The target is an HxlR family transcriptional regulator from Actinomycetes, possibly one domain of it, and the binder is a 78-residue minibinder.

Target sequence: METEDGTSTTPGEPGVTGDRRGDLFSPDCPTRRLLDRLGTKWTSMVVGSLADGGELRFTELRRRAPGISQKMLSTTLQNLVLDGLVARRVEDTVPPRVHYRLTELGASLEIPLSALRDWAQENMARIDDHRTRTEADREVR

Starting binder sequence: PSPAERALERARAYLRRNGYGNPALERLAEEMERLLREAGRYSPEELLRRMEDVVDQAELPDAAILMDALEIVERELQ

This is the structural model for those sequences.
Amino acid sequence: METEDGTSTTPGEPGVTGDRRGDLFSPDCPTRRLLDRLGTKWTSMVVGSLADGGELRFTELRRRAPGISQKMLSTTLQNLVLDGLVARRVEDTVPPRVHYRLTELGASLEIPLSALRDWAQENMARIDDHRTRTEADREVR
Amino acid sequence: PSPAERALERARAYLRRNGYGNPALERLAEEMERLLREAGRYSPEELLRRMEDVVDQAELPDAAILMDALEIVERELQ
């Protein structure tokens, strides 16, 4: 006897296997969608903070990310929870406290984000120097 | 009033303006406002610790509202 519970019959989305070069220019391309939704510096800071600190409360996250508004932190966390990258847990205590941690998928996202931060650490001085020289050259002209 | 007393009143006013819209937020905002009214019963460190405990009970986005009120006080007491 078949049950309809626990079984999805939803068809997969069509058409995502096109030319990889063309995919980068499509608004539906996975890379573009990721960057549009999750490509903020706040996402990188929150994911990195949870990777480093494990399971954290909102107040602990706020203190690790000075400069972010409380509303932006809340929005960033909500989106990460909705996307399955962060898990929310409520303590079984009185009063109960709310904690956040990376899911397995969220932890996998930290890998490329950490690489991006490493690249920035190594290269931003060079980028900044070039920009400064370009600005100075324009002022002389 | 002293700068600390003004910060406590600003935080309470912030909670009255923003601490509504759902029952969970209203309960937590009322709890935090009670802490602020009774602030003289606590050291600054203990007051902030108790306010943090309230923030950490909240769902999003309510935690952000409560943390804003906390930071009004924190900046003046530290």

Every structure and every binding outcome described here is a prediction computed from modelled complexes of target and binder; none has been measured.

### V55E, D56Q and A58H

The first design makes three swaps in the starting binder, which serves as the first parent sequence: V55E and D56Q near the end of helix 3, and A58H in the loop after it. It is predicted to bind far worse, so the parent sequence stands. In the parent, V55 rests against the target's T59. D56 forms a salt bridge with R57, hydrogen bonds to the side chain and backbone of T59, and pairs backbone to backbone with V98. A58 makes only marginal contact with V98 and Y100. The model finds no reliable placement for the new design, so its contacts cannot be read. A likely contributor is the lost charge at position 56, since neutral glutamine cannot form a salt bridge with R57, but the three swaps are not separated.

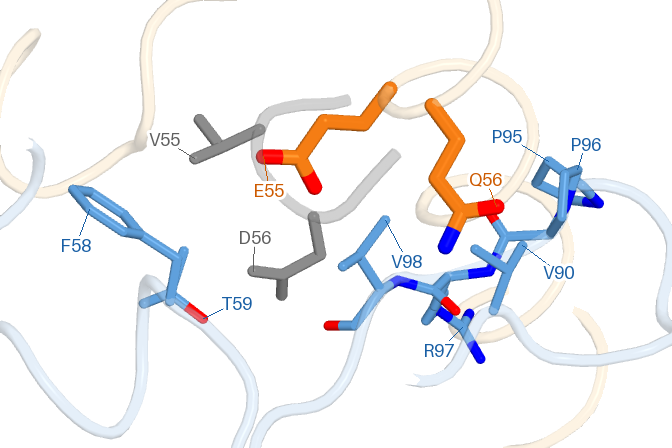
Close-up of V55E and D56Q near the target's F58, T59, P95, R97 and V98, with the old side chains in gray, the new ones in orange and the target's residues in blue. These views use one predicted model apiece and draw its polar contacts as dashes; some don't hold up in repeat predictions, and the text doesn't count them.

### A63M, A64I and E74Q

This design changes three positions on helix 4: A63M, A64I and E74Q. It is a far poorer predicted binder, and the parent sequence is kept. A63 normally sits against the target's F58, A64 lies against Q70, and E74 forms a salt bridge with R63. With the swaps in place, the binder's position on the target becomes uncertain. Two small side chains have become bulky ones where the helix meets the target, which may crowd it. E74Q also removes the negative charge facing R63, and the result cannot be assigned to one swap.

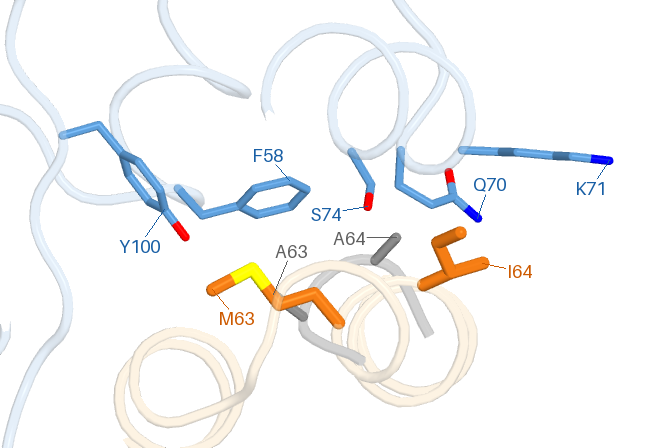
Close-up of A63M and A64I beside the target's F58, Q70, K71, S74 and Y100.

### E59Q, A64Q and M67Y

Here E59Q falls in the loop before helix 4, while A64Q and M67Y lie on the helix itself. Predicted affinity falls sharply, and none of the swaps is carried forward. In the parent sequence, E59 packs against the target's R88 and forms a salt bridge with it. A64 touches Q70, and M67 covers F58, R62 and Q70. No dependable pose remains from which to read the replacements. The neutral amide at 59 cannot keep the salt bridge to R88, which probably hurts, though the larger side chains at 64 and 67 may matter as much.

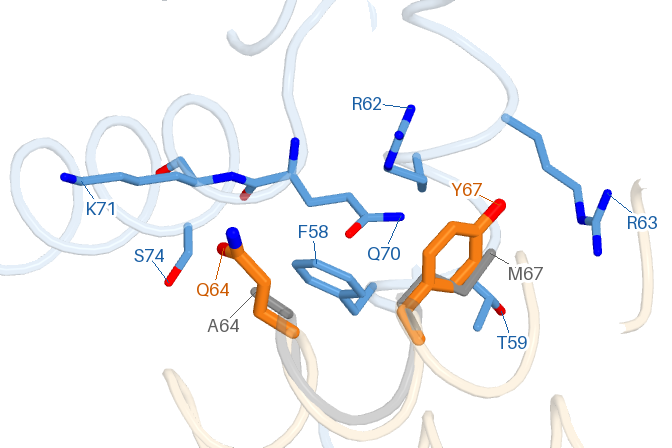
Close-up of A64Q and M67Y with the target's F58, T59, R62, R63, Q70, K71 and S74.

### E52M and A64L

Two swaps are made, E52M on helix 3 and A64L on helix 4. The design scores far below the parent sequence in predicted binding, and the parent is unchanged. Before the swaps, E52 packs on the target's T59 and forms a salt bridge with R63, while A64 lies against Q70. Afterwards the modelled interface is no longer defined. Leucine is much larger than alanine, so crowding beside Q70 is a reasonable suspicion. Methionine at 52 also gives up the charge that faced R63, and this pair of swaps cannot say which change weighs more.

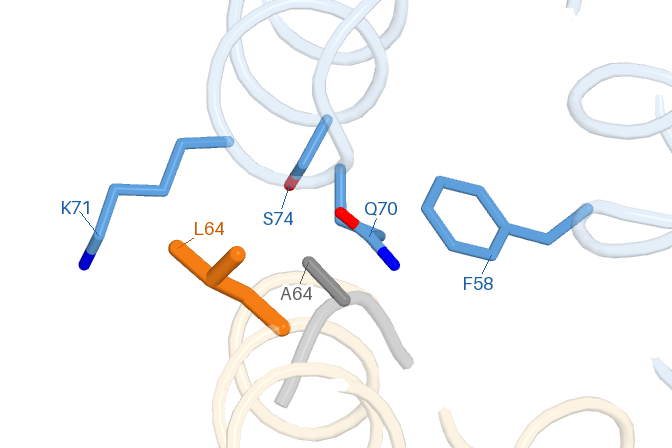
Close-up of A64L near the target's F58, Q70, K71 and S74.

### E52A and E59D

This design pairs E52A on helix 3 with E59D in the following loop. It is a better predicted binder, and both swaps pass into the new parent sequence. A52 still packs on the target's T59 but no longer has a salt bridge with R63. D59 does what E59 did, packing on R88 and pairing with its positive charge. The contacts therefore show a loss and no clear gain, and they do not explain the improvement. They do suggest that the E52–R63 salt bridge is dispensable, and that the shorter acid is enough to hold R88.

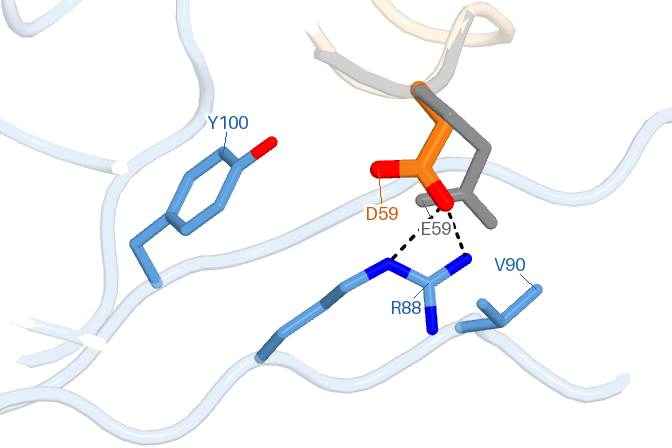
Close-up of E59D beside the target's R88, V90 and Y100.

### D56Y, A63M and D68N

The next design swaps D56Y on helix 3 together with A63M and D68N on helix 4. It is predicted to bind far more weakly, so the parent sequence carries on unaltered. D56 holds R57 by a salt bridge and T59 by hydrogen bonds, and its side chain now also bonds to the backbone of F58. A63 packs on F58, and D68 on Q70. None of these contacts can be traced with confidence after the swaps. Tyrosine is bulky and uncharged where a small acid made several polar contacts, a plausible cause of trouble, although A63M and D68N came with it.

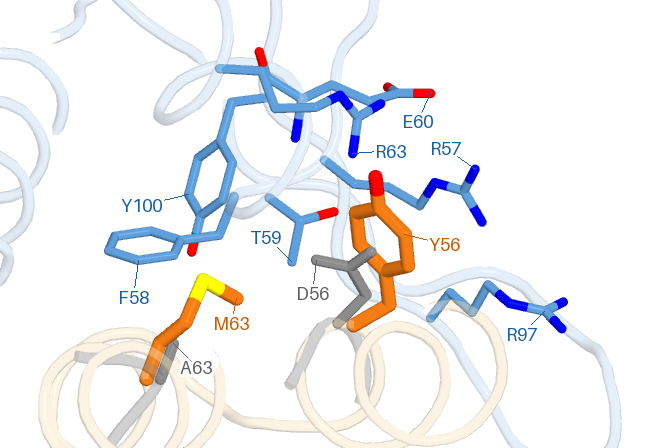
Close-up of D56Y and A63M around the target's R57, F58, T59, R63, R97 and Y100.

### L60Y and A63Y

Both swaps, L60Y and A63Y, put tyrosine on the first part of helix 4. The design is a much poorer predicted binder, and the parent sequence holds its place. L60 packs against a broad patch of the target made of F58, S74, L77, Q78 and Y100, and A63 meets F58 nearby. The model gives no trustworthy arrangement for the two tyrosines. Aromatic rings can suit a patch containing F58 and Y100, but here the added bulk may cost more than it offers. Which tyrosine does the harm is unresolved.

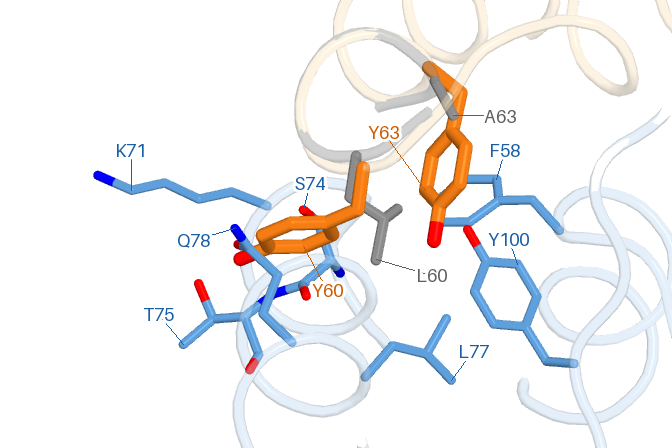
Close-up of L60Y and A63Y with the target's F58, S74, L77, Q78 and Y100.

### D56E, Q57E and D59Q

This design makes D56E and Q57E at the end of helix 3 and D59Q in the adjoining loop. Its predicted affinity drops by a large margin, and the parent sequence remains. D56 supplies the contacts to the target's R57, F58 and T59, Q57 packs on P95, and D59 pairs with R88. The swapped design has no settled pose. Glutamate keeps the charge of D56 but is longer, so a fit suited to the shorter acid may be disturbed. The loss of charge at D59 is an equally open explanation.

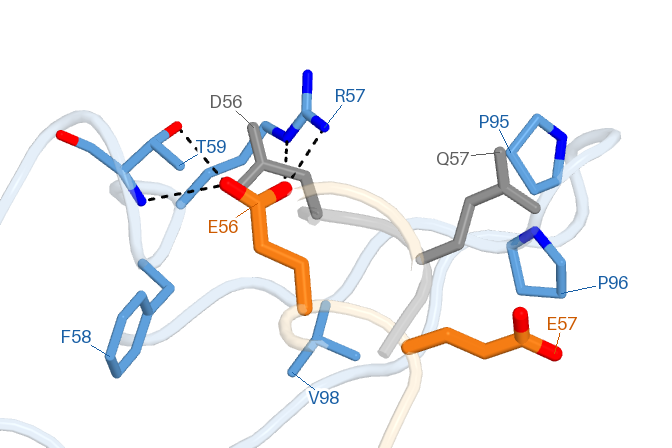
Close-up of D56E and Q57E near the target's R57, F58, T59, P95, P96 and V98.

### V55S, Q57M and E71R

Two swaps on helix 3, V55S and Q57M, are joined by E71R on helix 4. The design scores far below the parent sequence as a predicted binder and is set aside. V55 packs on the target's T59, Q57 on P95, and E71 forms a salt bridge with R62 as well as a hydrogen bond to Q70. The complex cannot be placed confidently once the swaps are made. E71R sets a positive charge facing the positive R62, so repulsion is the simplest inference, with the other two swaps as possible contributors.

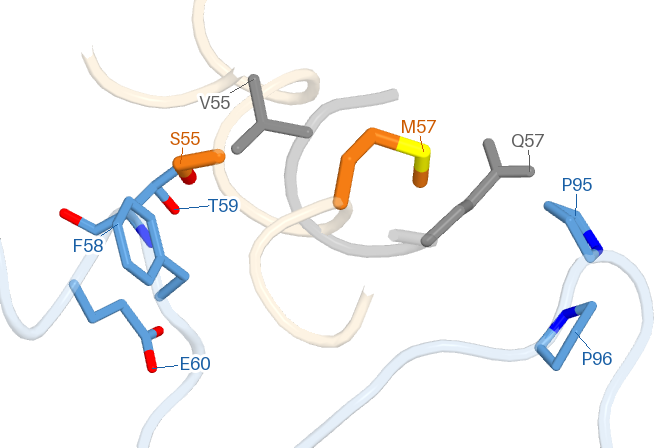
Close-up of V55S and Q57M beside the target's F58, T59, P95 and P96.

### L8A, N22S and L60P

L8A lies on helix 1, N22S in a loop, and L60P at the start of helix 4. Predicted affinity rises, and all three swaps enter the parent sequence. Positions 8 and 22 have no steady contact with the target before or after. At position 60, proline still packs on S74, L77, Q78 and Y100 but gives up F58, while its backbone gains a hydrogen bond to S74. Elsewhere, P61 now packs on Q78 and M67 on T59, and D59 keeps its salt bridge with R88 but packs on it less. Proline is often well tolerated in the first turn of a helix, so L60P may help, but the swaps were not tested apart.

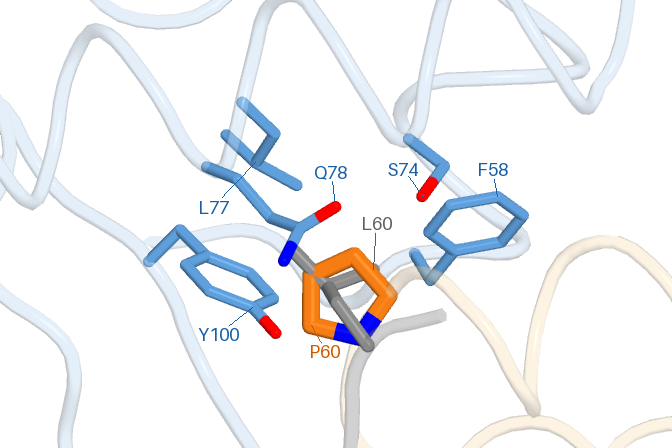
Close-up of L60P with the target's F58, S74, L77, Q78 and Y100.

### V55H, D56S and M67T

This design places V55H and D56S on helix 3 and M67T on helix 4. It is predicted to bind much worse, and the parent sequence is retained. V55 covers T59 of the target; D56 carries the salt bridge to R57 and the bonds to F58 and T59; M67 packs on F58, T59, R62 and Q70. All of these become unreadable in the new model. Serine is small and polar like aspartate but has no charge for R57, while threonine offers less surface than methionine. Either loss could contribute.

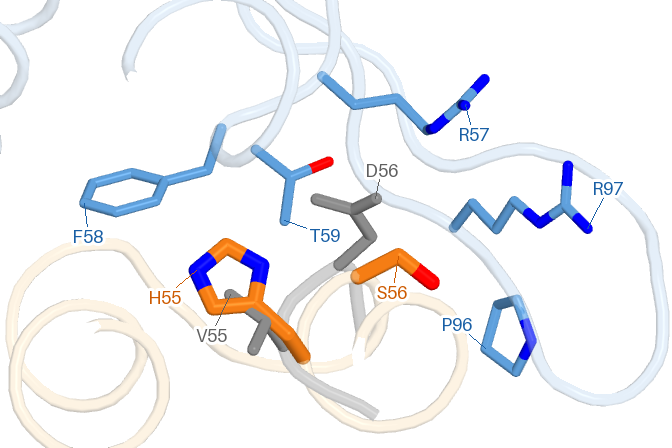
Close-up of V55H and D56S near the target's R57, F58, T59, P96 and R97.

### D53R, Q57Y and D59W

The swaps are D53R and Q57Y on helix 3 and D59W in the loop. The result is a far poorer predicted binder, leaving the parent sequence as it was. D53 forms a salt bridge with the target's R97, Q57 packs on P95, and D59 pairs with R88. No firm pose survives. D53R turns an attraction to R97 into a likely repulsion, and D59W removes a second acid that faced an arginine. Together these charge changes fit the outcome, though Q57Y cannot be excluded.

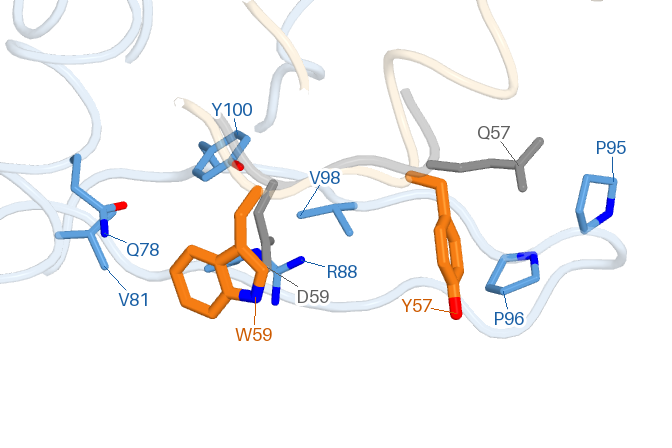
Close-up of Q57Y and D59W around the target's R88, P95, P96, V98 and Y100.

### A24E, D62S and I72M

A24E is on helix 2, while D62S and I72M are on helix 4. This design is predicted to bind more tightly than the parent sequence, and its three swaps are carried forward. None of the three positions has a steady contact with the target, either before or after. The gain therefore has no explanation in the interface. An effect on the binder's own fold is possible, but nothing here shows it.

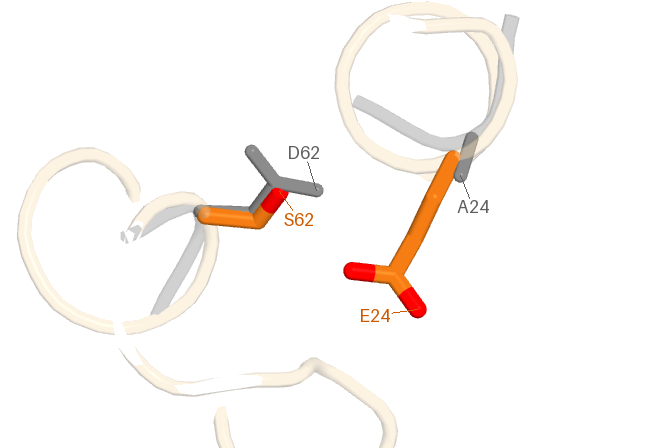
Close-up of A24E and D62S, with no target residue close enough to be drawn.

### D56E, D59L and A63S

D56E returns on helix 3, now with D59L in the loop and A63S on helix 4. The design is predicted to bind far more weakly, and the parent sequence does not change. D56 bridges to the target's R57 and bonds with F58 and T59, D59 pairs with R88, and A63 packs on F58. The model cannot seat the swapped binder reliably. Leucine has no charge to offer R88, which may explain part of the loss. Lengthening the acid at 56 again coincides with a poor result, but again in company.

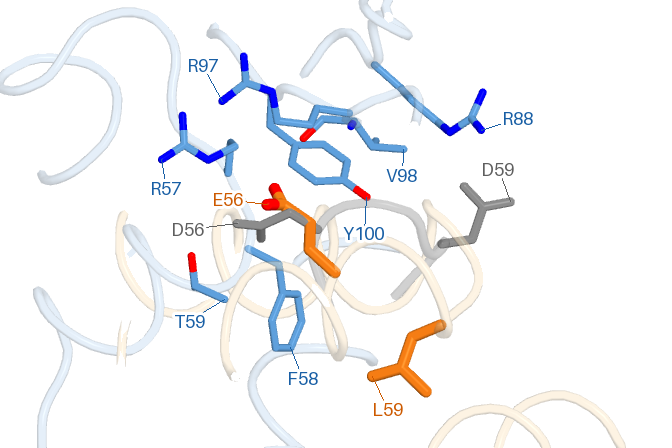
Close-up of D56E and D59L beside the target's R57, F58, T59, R88, R97 and V98.

### A52L, D56I and M67E

Two swaps fall on helix 3, A52L and D56I, and one on helix 4, M67E. Predicted binding is far worse than the parent sequence's, so nothing is carried over. A52 only grazes the target's T59 by this stage, whereas D56 is bonded to R57, F58 and T59, and M67 packs on F58, T59, R62 and Q70. Those contacts cannot be followed into the new design. Isoleucine can neither pair with R57 nor hydrogen-bond through its side chain, so D56I is a strong suspect, but not an isolated one.

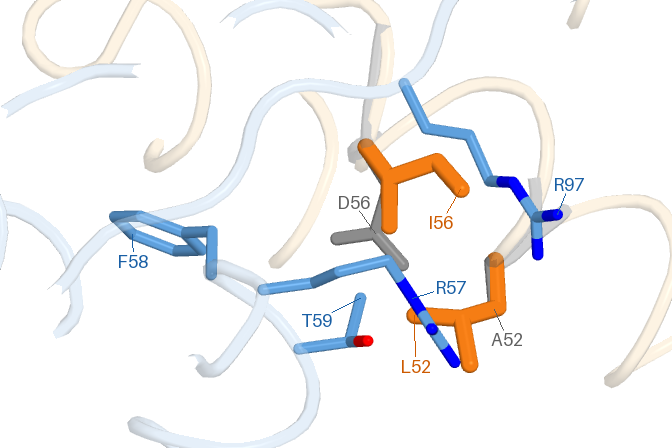
Close-up of A52L and D56I with the target's R57, F58, T59 and R97.

### P61L, A63F and D68N

All three swaps, P61L, A63F and D68N, are on helix 4. The design ranks as a far poorer predicted binder, and the parent sequence stays in place. P61 packs on the target's Q78, A63 on F58 and D68 on Q70. The new model leaves the binder without a clear seat. Phenylalanine could in principle stack with F58, yet it is far larger than alanine, and lack of room is the likelier reading. P61L and D68N may share the blame.

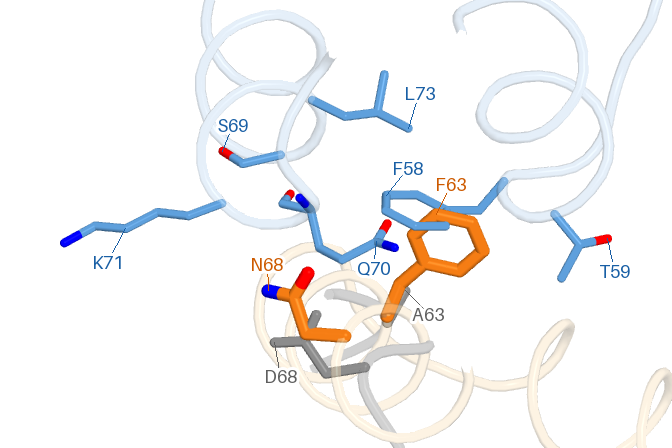
Close-up of A63F and D68N near the target's F58, T59, Q70, K71 and L73.

### D59E, D68E and L70A

D59E reverts the loop acid to its starting form, while D68E and L70A alter helix 4. This design is predicted to bind worse, though it keeps a readable pose, and the parent sequence is retained. E59 keeps the salt bridge with the target's R88 and packs on it more fully, and E68 still packs on Q70. A70 loses a marginal contact with R63, while the unchanged A52 packs on T59 again. On balance the contacts are hardly poorer, so they do not account for the decline.

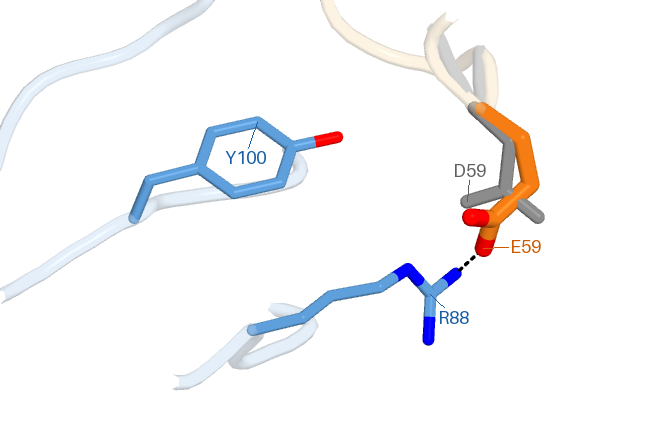
Close-up of D59E beside the target's R88 and Y100.

### The overall best design

The best predicted binder is the design that introduced A24E, D62S and I72M, which also carries L8A, N22S, E52A, E59D and L60P. It is predicted to bind far better than the starting sequence, with a confidently modelled interface.

Final binder sequence: PSPAERAAERARAYLRRNGYGSPELERLAEEMERLLREAGRYSPEELLRRMADVVDQADPPSAAILMDALEMVERELQ

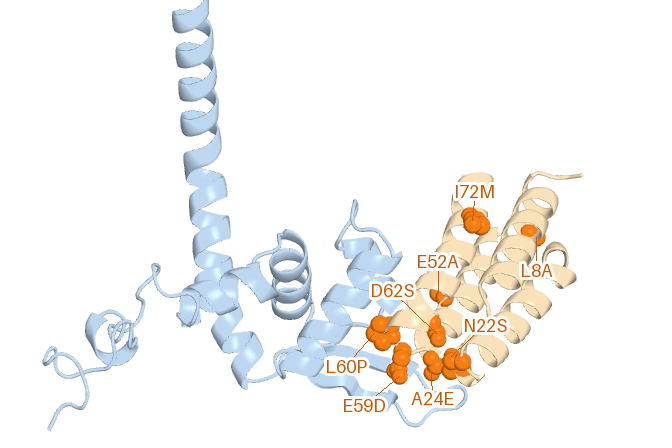
The whole final complex, with the target in pale blue, the binder in pale orange and the side chains that differ from the start as orange spheres.

### What this target wants from a binder

The predictions favor a binder that meets the target's arginines with acids. D56 is the busiest position, reaching R57, F58 and T59, and glutamine, tyrosine, glutamate, serine and isoleucine all appear there only in designs that fare far worse. Aspartate is the safest choice. At 59, both acids hold R88, while neutral replacements occur only in failing designs. D53, E71 and E74 face R97, R62 and R63; each lost its charge or had it reversed just once, always alongside other swaps. The acid at 52 appears dispensable.

Where helix 4 meets F58 and Q70, the predictions favor small side chains. Alanine at 63 and 64 outlasts every larger replacement, and serine at 63 does no better, though no swap there was tried alone. M67 is best left as a flexible, nonpolar side chain, and V55 as a modest nonpolar one. Position 60 accepts proline against S74, L77, Q78 and Y100, whereas tyrosine there came with a second tyrosine and a large predicted loss.

What to avoid, then, is bulk at 63 and 64, positive charge facing the arginines, and any replacement of D56. Changes away from the interface can accompany predicted gains, but these contacts cannot say why.